The target was the copper chaperone PCu(A)C from Vitreimonas, possibly a single domain of it: MFPQKIRVVAASIMLAALALAPESAAQQRVGAITIEDPWVATTNPGAEVAGGYVTLRNAGPQPDRLISADSTRAARVELHEMNMDNGVMRMRQVEGIDVPAGGVATLRPGGLHIMFFDIDAQFQEGQRIPVVLHFERAGDVRVDFVARPRLAPGAHNHEH

The starting design was an 88-residue minibinder: MIEIIVRQEGNKVIVEVDEDGNEYEMEFNLSELLSEKWVEAEVKKLNDGDRKYVKAKAYLEDGYYLHLKLYNKNGKHRSAPIPFEELD

Backbone model:
């Protein structure tokens, strides 16, 4: 019995006809989760830690949870939550980040975030940092986080 | 698991760290931090248990981000960048 690769190629040709549309803003999906705007803050030379941010949209009827992440650019990656309340900052490691059914989890400066420890080199603007996200229900997805300069917390993103 | 609390009382910046139930406290002078250099502080152990950290250094980047290094007795450290909005 010989392989049926010709039938698979024929199906791919039909999908190629749909590829006339530009995919300039393609967002990655894993199961019911859409990965939106993944980025990391740039670091100073010699920095040992960095923050990562992303919006996770769950279109499914079941809740999900980001339970861990990995990167080849860091020895350890942790999930963290930061809160500010009347000038008191609290930062803690969390075991996971819930992504509600039909809802959104927003990782942003001053809130939930991914923390990269013992990075192998400075994160410089425009670099693509490979990250694997591990979801409890949706499974694993490889995502490039793009390095951008971080904004001052009081100027832009500390509204919640 | 680690939890860090940062607060300001006048010219003092007070940092509390809980790492796996081990509680530490350290203080930095804000006026020294504002001179944009690493500032050293003694680390106080608040509860019983092995004292892992004995010294800390902090650096306030651009008035917004407090970088913290916690040193053990052998001079090795761990780092944590900490946004600190009260200083903007």
């Amino acid at each position: 019995m010989f392989p049926q690769k010709i039938r698979v190629v024929a199906a791919s040709i039909m999908l190629a006809a749909l590829a006339l549309a530009p995919e300039s803003a393609a967002q990655q999906r894993v199961g019911a989760i859409t990965i939106e705007d993944p980025w990391v803050a740039t670091t100073n030379p010699g920095a040992e830690v960095a923050g990562g941010y992303v919006t996770l949209r769950n279109a499914g009827p079941q809740p999900d949870r980001l339970i861990s992440a990995d990167s080849t650019r860091a020895a350890r990656v942790e999930l963290h939550e930061m809160n500010m309340d009347n000038g008191v900052m609290r930062m803690r490691q969390v075991e996971g980040i819930d992504v509600p059914a039909g809802g959104v989890a927003t990782l942003r400066p001053g809130g939930l975030h991914i923390m990269f420890f013992d990075i192998d080199a400075q994160f410089q603007e425009g670099q693509r940092i490979p990250v694997v996200l591990h979801f409890e229900r949706a499974g694993d997805v490889r995502v490039d986080f793009v390095a951008r300069p971080r904004l001052a917390p009081g100027a832009h993103n500390h509204e919640h | 698991m680690i939890e860090i609390i940062v607060r300001q009382e006048g010219n003092k910046v007070i940092v509390e760290v809980d790492e796996d139930g081990n509680e530490y406290e350290m203080e930095f002078n804000l006026s020294e931090l504002l001179s944009e250099k690493w500032v050293e502080a003694e680390v106080k152990k608040l509860n019983d248990g092995d004292r892992k950290y004995v010294k800390a250094k902090a650096y306030l980047e651009d008035g917004y981000y407090l970088h913290l290094k916690l040193y053990n007795k052998n001079g090795k450290h761990r780092s944590a960048p900490i946004p600190f909005e009260e200083l903007d």

The binder's first strand lay alongside the target strand running from Met89 to Gln93, joined to it by backbone hydrogen bonds. Its seventh strand crossed a neighboring surface formed by the target's Glu48, Val49, Met82 and Met115, and other binder side chains reached the target loop around Arg150. All structures and binding outcomes described here were computed, not measured.

The first step was Glu3Arg, in the binder's first strand, where the glutamate formed a salt bridge with target Arg90 and lay against Arg92. One would expect this variant to bind more weakly than the starting design, which remained the working design. No reliable pose emerged, but a positive charge beside two target arginines probably turned attraction into repulsion.

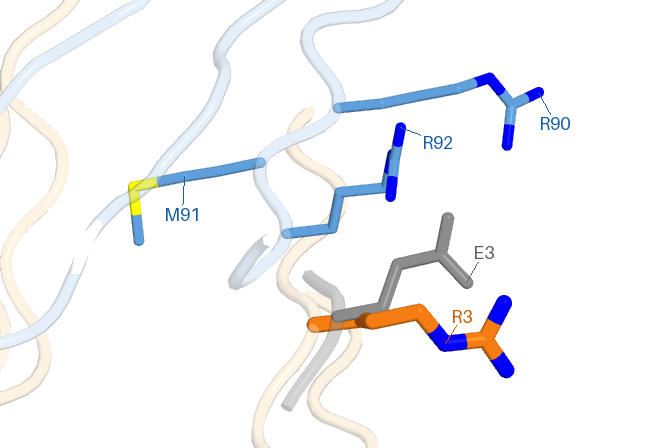
Glu3Arg beside target Arg90, Met91 and Arg92, with the old side chain in gray, the new one in orange and target residues in blue. Dashes in these pictures mark polar contacts in a single prediction; a bond that most other predictions lack is treated as absent in the text.

Next came Ile4Asp/Tyr65Ile/Pro81Met. Ile4 touched target Met91 and paired with its backbone, Tyr65 leaned on target Arg150, and Pro81 rested on target Val49 and Met115. Compared with the working design, this binder showed a large loss of predicted affinity, and its placement was uncertain. Aspartate is a poor strand former and an awkward neighbor for methionine, though any of the three changes could have been responsible.

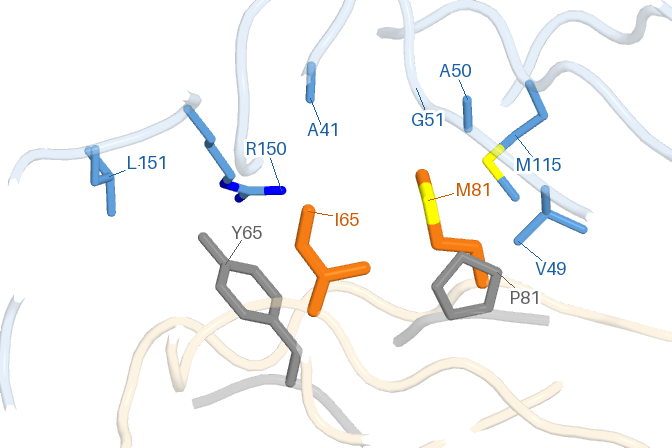
Pro81Met and Tyr65Ile near target Val49, Met115 and Arg150.

Ile5Tyr replaced a first-strand side chain that lay against target Arg90. The variant was predicted to associate with the target far less readily than the working design. With no dependable pose to inspect, one can only suggest that the ring was too bulky for this spot.

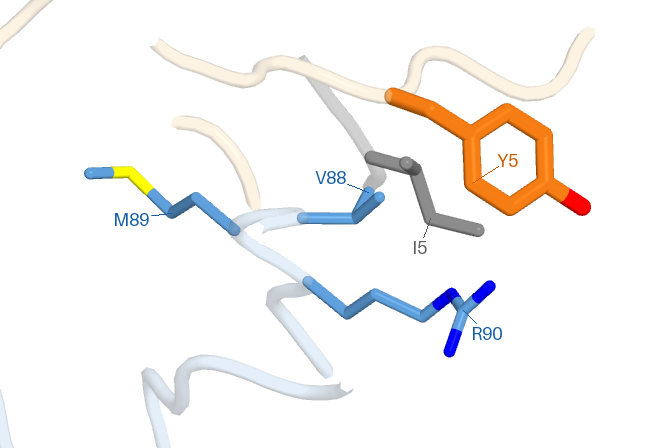
Ile5Tyr beside target Val88, Met89 and Arg90.

Glu3Lys/Tyr65Phe/Glu86Ser altered the binder's salt bridge to Arg90, its contact with Arg150 and a loop residue that only grazed target Met84. Weaker binding would be expected than for the working design, and the complex could not be modelled with confidence. Lysine brought the same charge reversal as the earlier arginine, making it a plausible culprit, although it was not tested alone.

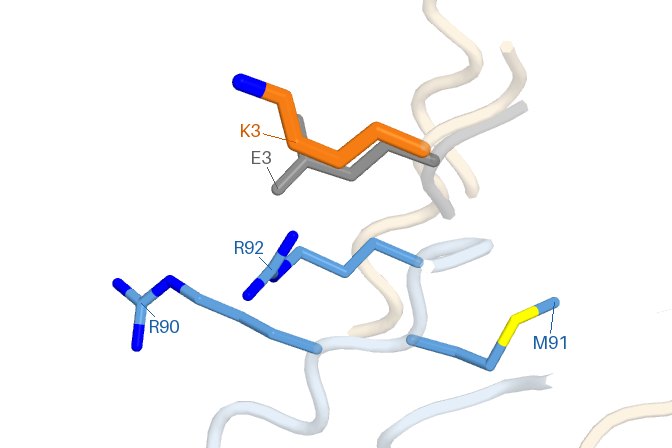
Glu3Lys near target Arg90, Met91 and Arg92.

In Glu61Gln/Asp88Lys, the binder's Glu61, on the fifth strand, had been hydrogen bonded to target Asn44 and salt bridged to Arg150, while Asp88 had no lasting contact. Predicted affinity fell relative to the working design, and no clear pose was found. Glutamine can hydrogen bond but cannot form a salt bridge, which may have mattered, as may the added positive charge at the binder's tail.

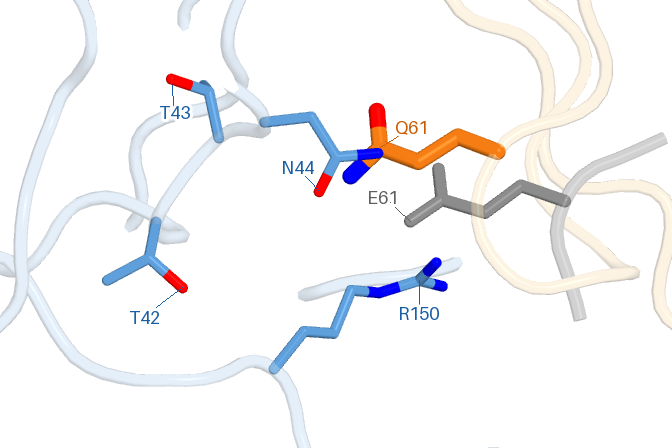
Glu61Gln near target Asn44 and Arg150.

Tyr64Met replaced a sixth-strand ring that sat on target Ala152 and Pro153. The variant was predicted to associate about as readily as the working design, and it was not kept. The methionine touched target Leu151 instead, apparently trading one modest nonpolar contact for another.

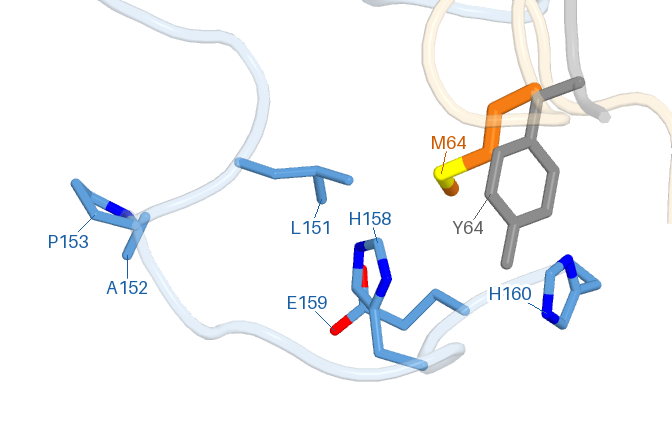
Tyr64Met beside target Leu151, Ala152 and Pro153.

Ile5Val/Lys69Arg/Leu87Gln combined a change at the Arg90 contact with two at binder residues that had no steady hold on the target. One would expect this variant to bind more tightly, and it became the working design. Val5 still met Arg90, Arg69 on the sixth strand formed a new salt bridge with target Glu48, and Gln87 brushed target Gly87, while the binder's Val6 lost its side-chain contact with Met89. The salt bridge is an appealing explanation, since arginine offers a broad hydrogen-bonding tip, but the three changes were never separated.

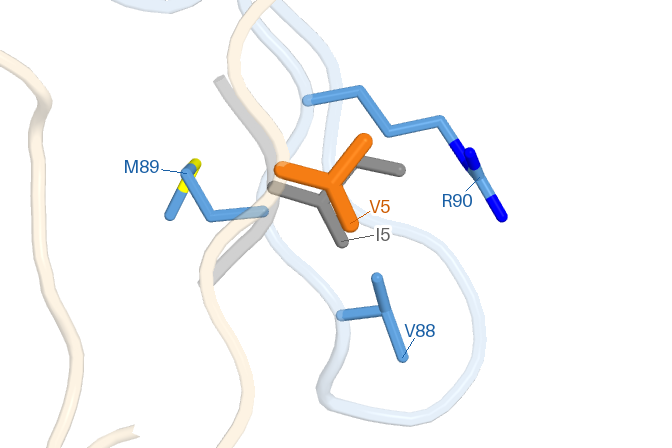
Ile5Val beside target Val88, Met89 and Arg90.

Arg78Leu/Glu85Asn came next. The binder's Arg78, on the seventh strand, sat close to the like charge of target Arg76 but formed a salt bridge with target Glu78, and its Glu85 lay against target Met84. Predicted affinity dropped sharply from that of the working design, leaving no trustworthy pose. The salt bridge may have been worth more than the nearby repulsion cost, though the change at 85 could also have contributed.

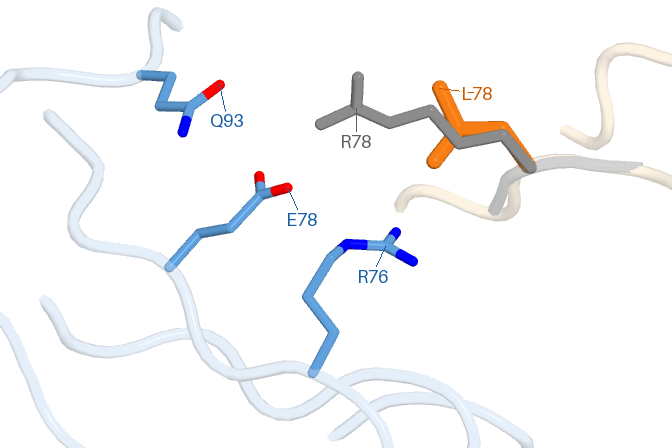
Arg78Leu near target Arg76, Glu78 and Gln93, with the variant laid onto the earlier design's pose.

Ile4His altered the binder residue whose backbone paired with target Met91. This variant was predicted to associate much less readily than the working design, and its position on the target was unresolved. Histidine can make the same backbone bonds, so the side chain seemed to matter. As with the earlier aspartate, a polar group had displaced a branched, nonpolar one that favors strands.

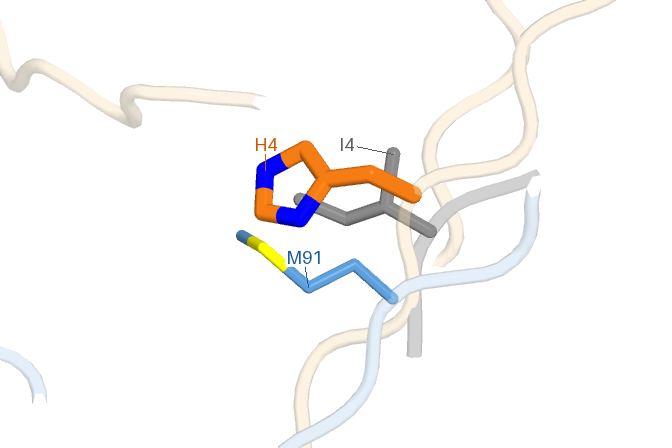
Ile4His beside target Met91.

Tyr64Glu/Ile82Met changed the binder's ring on Ala152 and Pro153 along with a seventh-strand residue touching target Met89. Tighter binding would be expected than for the working design, and both changes were carried forward. Glu64 made no steady contact, whereas the new methionine reached both Met82 and Met89 of the target. The binder's Ile4 and Val6 also regained side-chain contacts with Met91 and Met89, respectively. A flexible, nonpolar chain plausibly fitted well among these methionines, although the glutamate may have helped too.

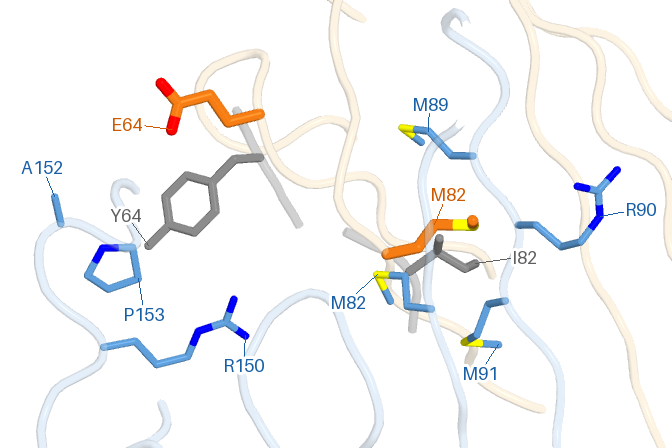
Ile82Met and Tyr64Glu with target Met82, Met89, Ala152 and Pro153.

Glu3Pro returned to the binder glutamate that touched target Arg90 and Arg92 and paired with the former's charge. Against the working design, it showed a steep loss of predicted affinity, with no convincing pose. Proline removed the charge and, lacking a backbone NH, probably also distorted the strand that paired with the target.

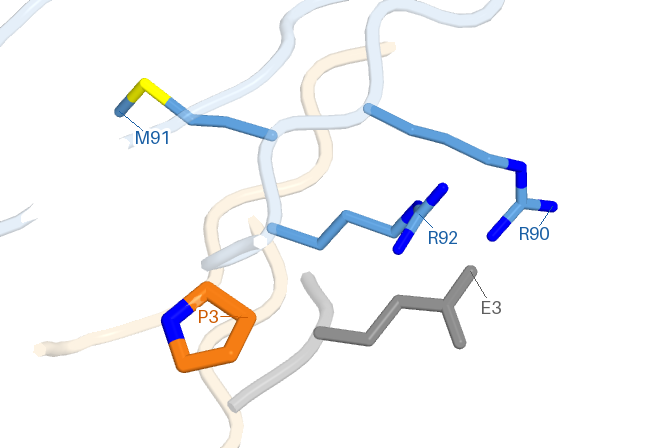
Glu3Pro beside target Arg90, Met91 and Arg92.

In Met1Leu/Tyr59Phe/Phe84Asp, the binder's Met1 had covered target Gln93, Val94 and Glu95, Tyr59 had no regular contact, and Phe84 had touched target Met89. The variant was predicted to associate less readily than the working design. The binder shifted, and Asp84 formed a hydrogen bond with target Tyr53 and a salt bridge with Arg150. Leu1 kept Gln93 and Glu95 but lost Val94, and Phe59 stayed clear of the target. The new polar bonds apparently did not make up for what the three changes cost together.

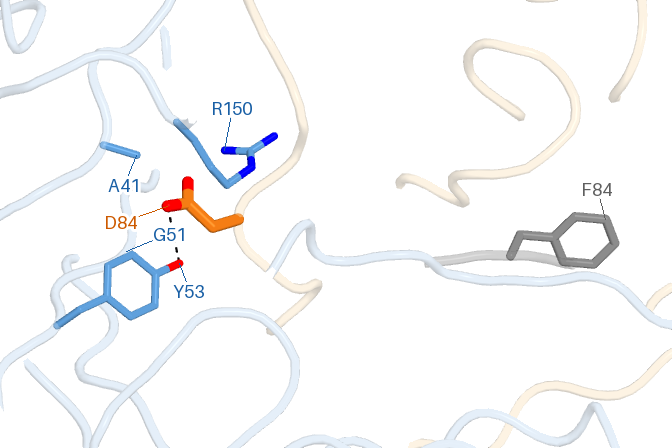
Phe84Asp near target Tyr53 and Arg150, with the old binder laid onto the new pose.

Met82Trp enlarged the binder side chain lying on the target's Met82 and Met89. One would expect far weaker binding than with the working design. Tryptophan touched target Met89, Arg90 and Met91, but the pose moved, Val6 came off Met89 and Glu85 came off Met84. The rigid double ring probably could not fit without displacing the binder.

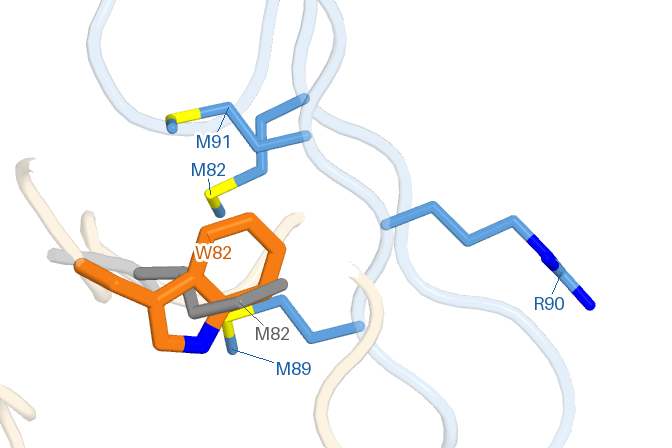
The binder's Met82Trp among target Met82, Met89, Arg90 and Met91.

Ser79Ala removed a seventh-strand hydroxyl that hydrogen bonded to target Glu48. Predicted affinity rose above that of the working design, and the change was kept. Alanine nestled against Glu48 and target Phe117, while the binder's Met82 lost touch with the target's Met82. A methyl group may have suited the neighboring ring better, and with the binder's Arg69 available to Glu48, the hydroxyl may have been dispensable.

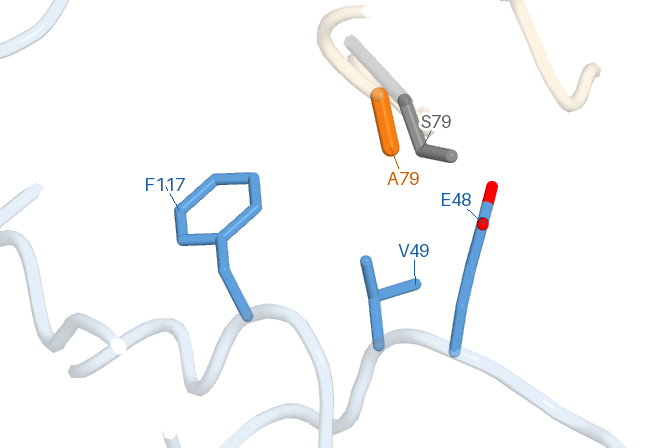
Ser79Ala beside target Glu48, Val49 and Phe117.

Pro83Tyr/Phe84His replaced adjacent binder residues resting on target Met82 and Met89, respectively. The variant was predicted to associate far less readily than the working design and could not be placed reliably. Both changes put more polar groups against methionines, and losing proline may have loosened the end of the strand, but their effects could not be told apart.

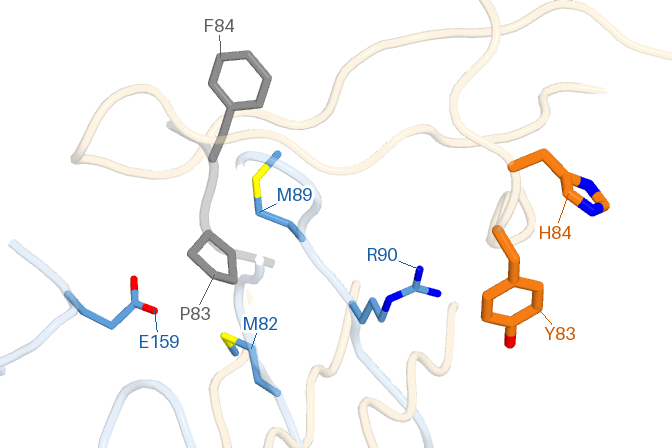
Pro83Tyr and Phe84His near target Met82 and Met89, with the variant laid onto the earlier design's pose.

Met1Ile changed the binder's first residue, which lay across target Gln93, Val94 and Glu95. Much weaker binding would be expected than for the working design, and no firm pose emerged. Like leucine before it, isoleucine is branched and has less reach than methionine, but the contacts do not explain so large an effect.

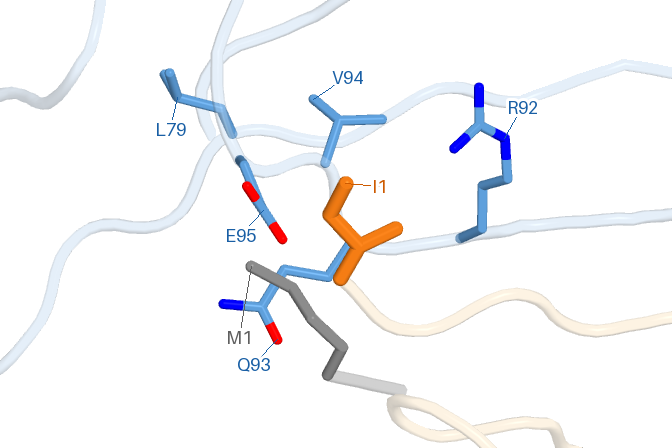
Met1Ile near target Gln93, Val94 and Glu95, with the variant laid onto the earlier design's pose.

Ala80Phe enlarged a seventh-strand residue that only just reached target Met91. In comparison with the working design, this binder gained predicted affinity, and the change was retained. The ring lay against target Met91 and Phe117, probably filling nonpolar space that alanine had left open. Elsewhere, the binder's Arg7 picked up target Val88, and Pro81 lost its contact with Met115.

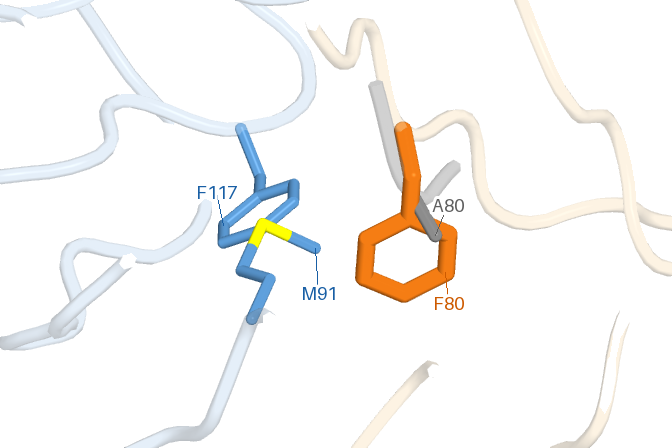
Ala80Phe beside target Met91 and Phe117.

That variant was the best design overall, with a confidently modelled interface and far stronger predicted binding than the start. It carried Ile5Val/Tyr64Glu/Lys69Arg/Ser79Ala/Ala80Phe/Ile82Met/Leu87Gln: MIEIVVRQEGNKVIVEVDEDGNEYEMEFNLSELLSEKWVEAEVKKLNDGDRKYVKAKAYLEDGEYLHLRLYNKNGKHRAFPMPFEEQD

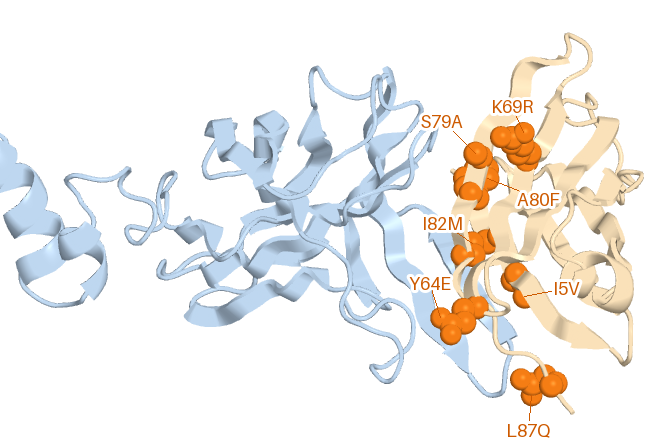
The final complex, with the target in pale blue, the binder in pale orange and side chains that differ from the start as orange spheres.

For this target, the predictions favor an intact first strand, with binder residues 2, 4 and 6 pairing with the backbone of target Gln93, Met91 and Met89. Along it, they prefer methionine at 1, glutamate at 3, isoleucine at 4 and a compact branched residue at 5. Positive charge or proline at 3, polar groups at 4 and a large ring at 5 are best avoided.

On the seventh strand, they favor nonpolar side chains sized to the target's methionines and Phe117: alanine at binder position 79, phenylalanine at 80 and methionine, rather than tryptophan, at 82. Prolines 81 and 83 are worth keeping, as are Tyr65 against Arg150 and the arginines at 69 and 78 that pair with target Glu48 and Glu78, though these were only tested in combined changes. Position 64 appears tolerant. Bulk was favored where it seemed to fill open space, and disfavored where it pushed the binder out of its pose.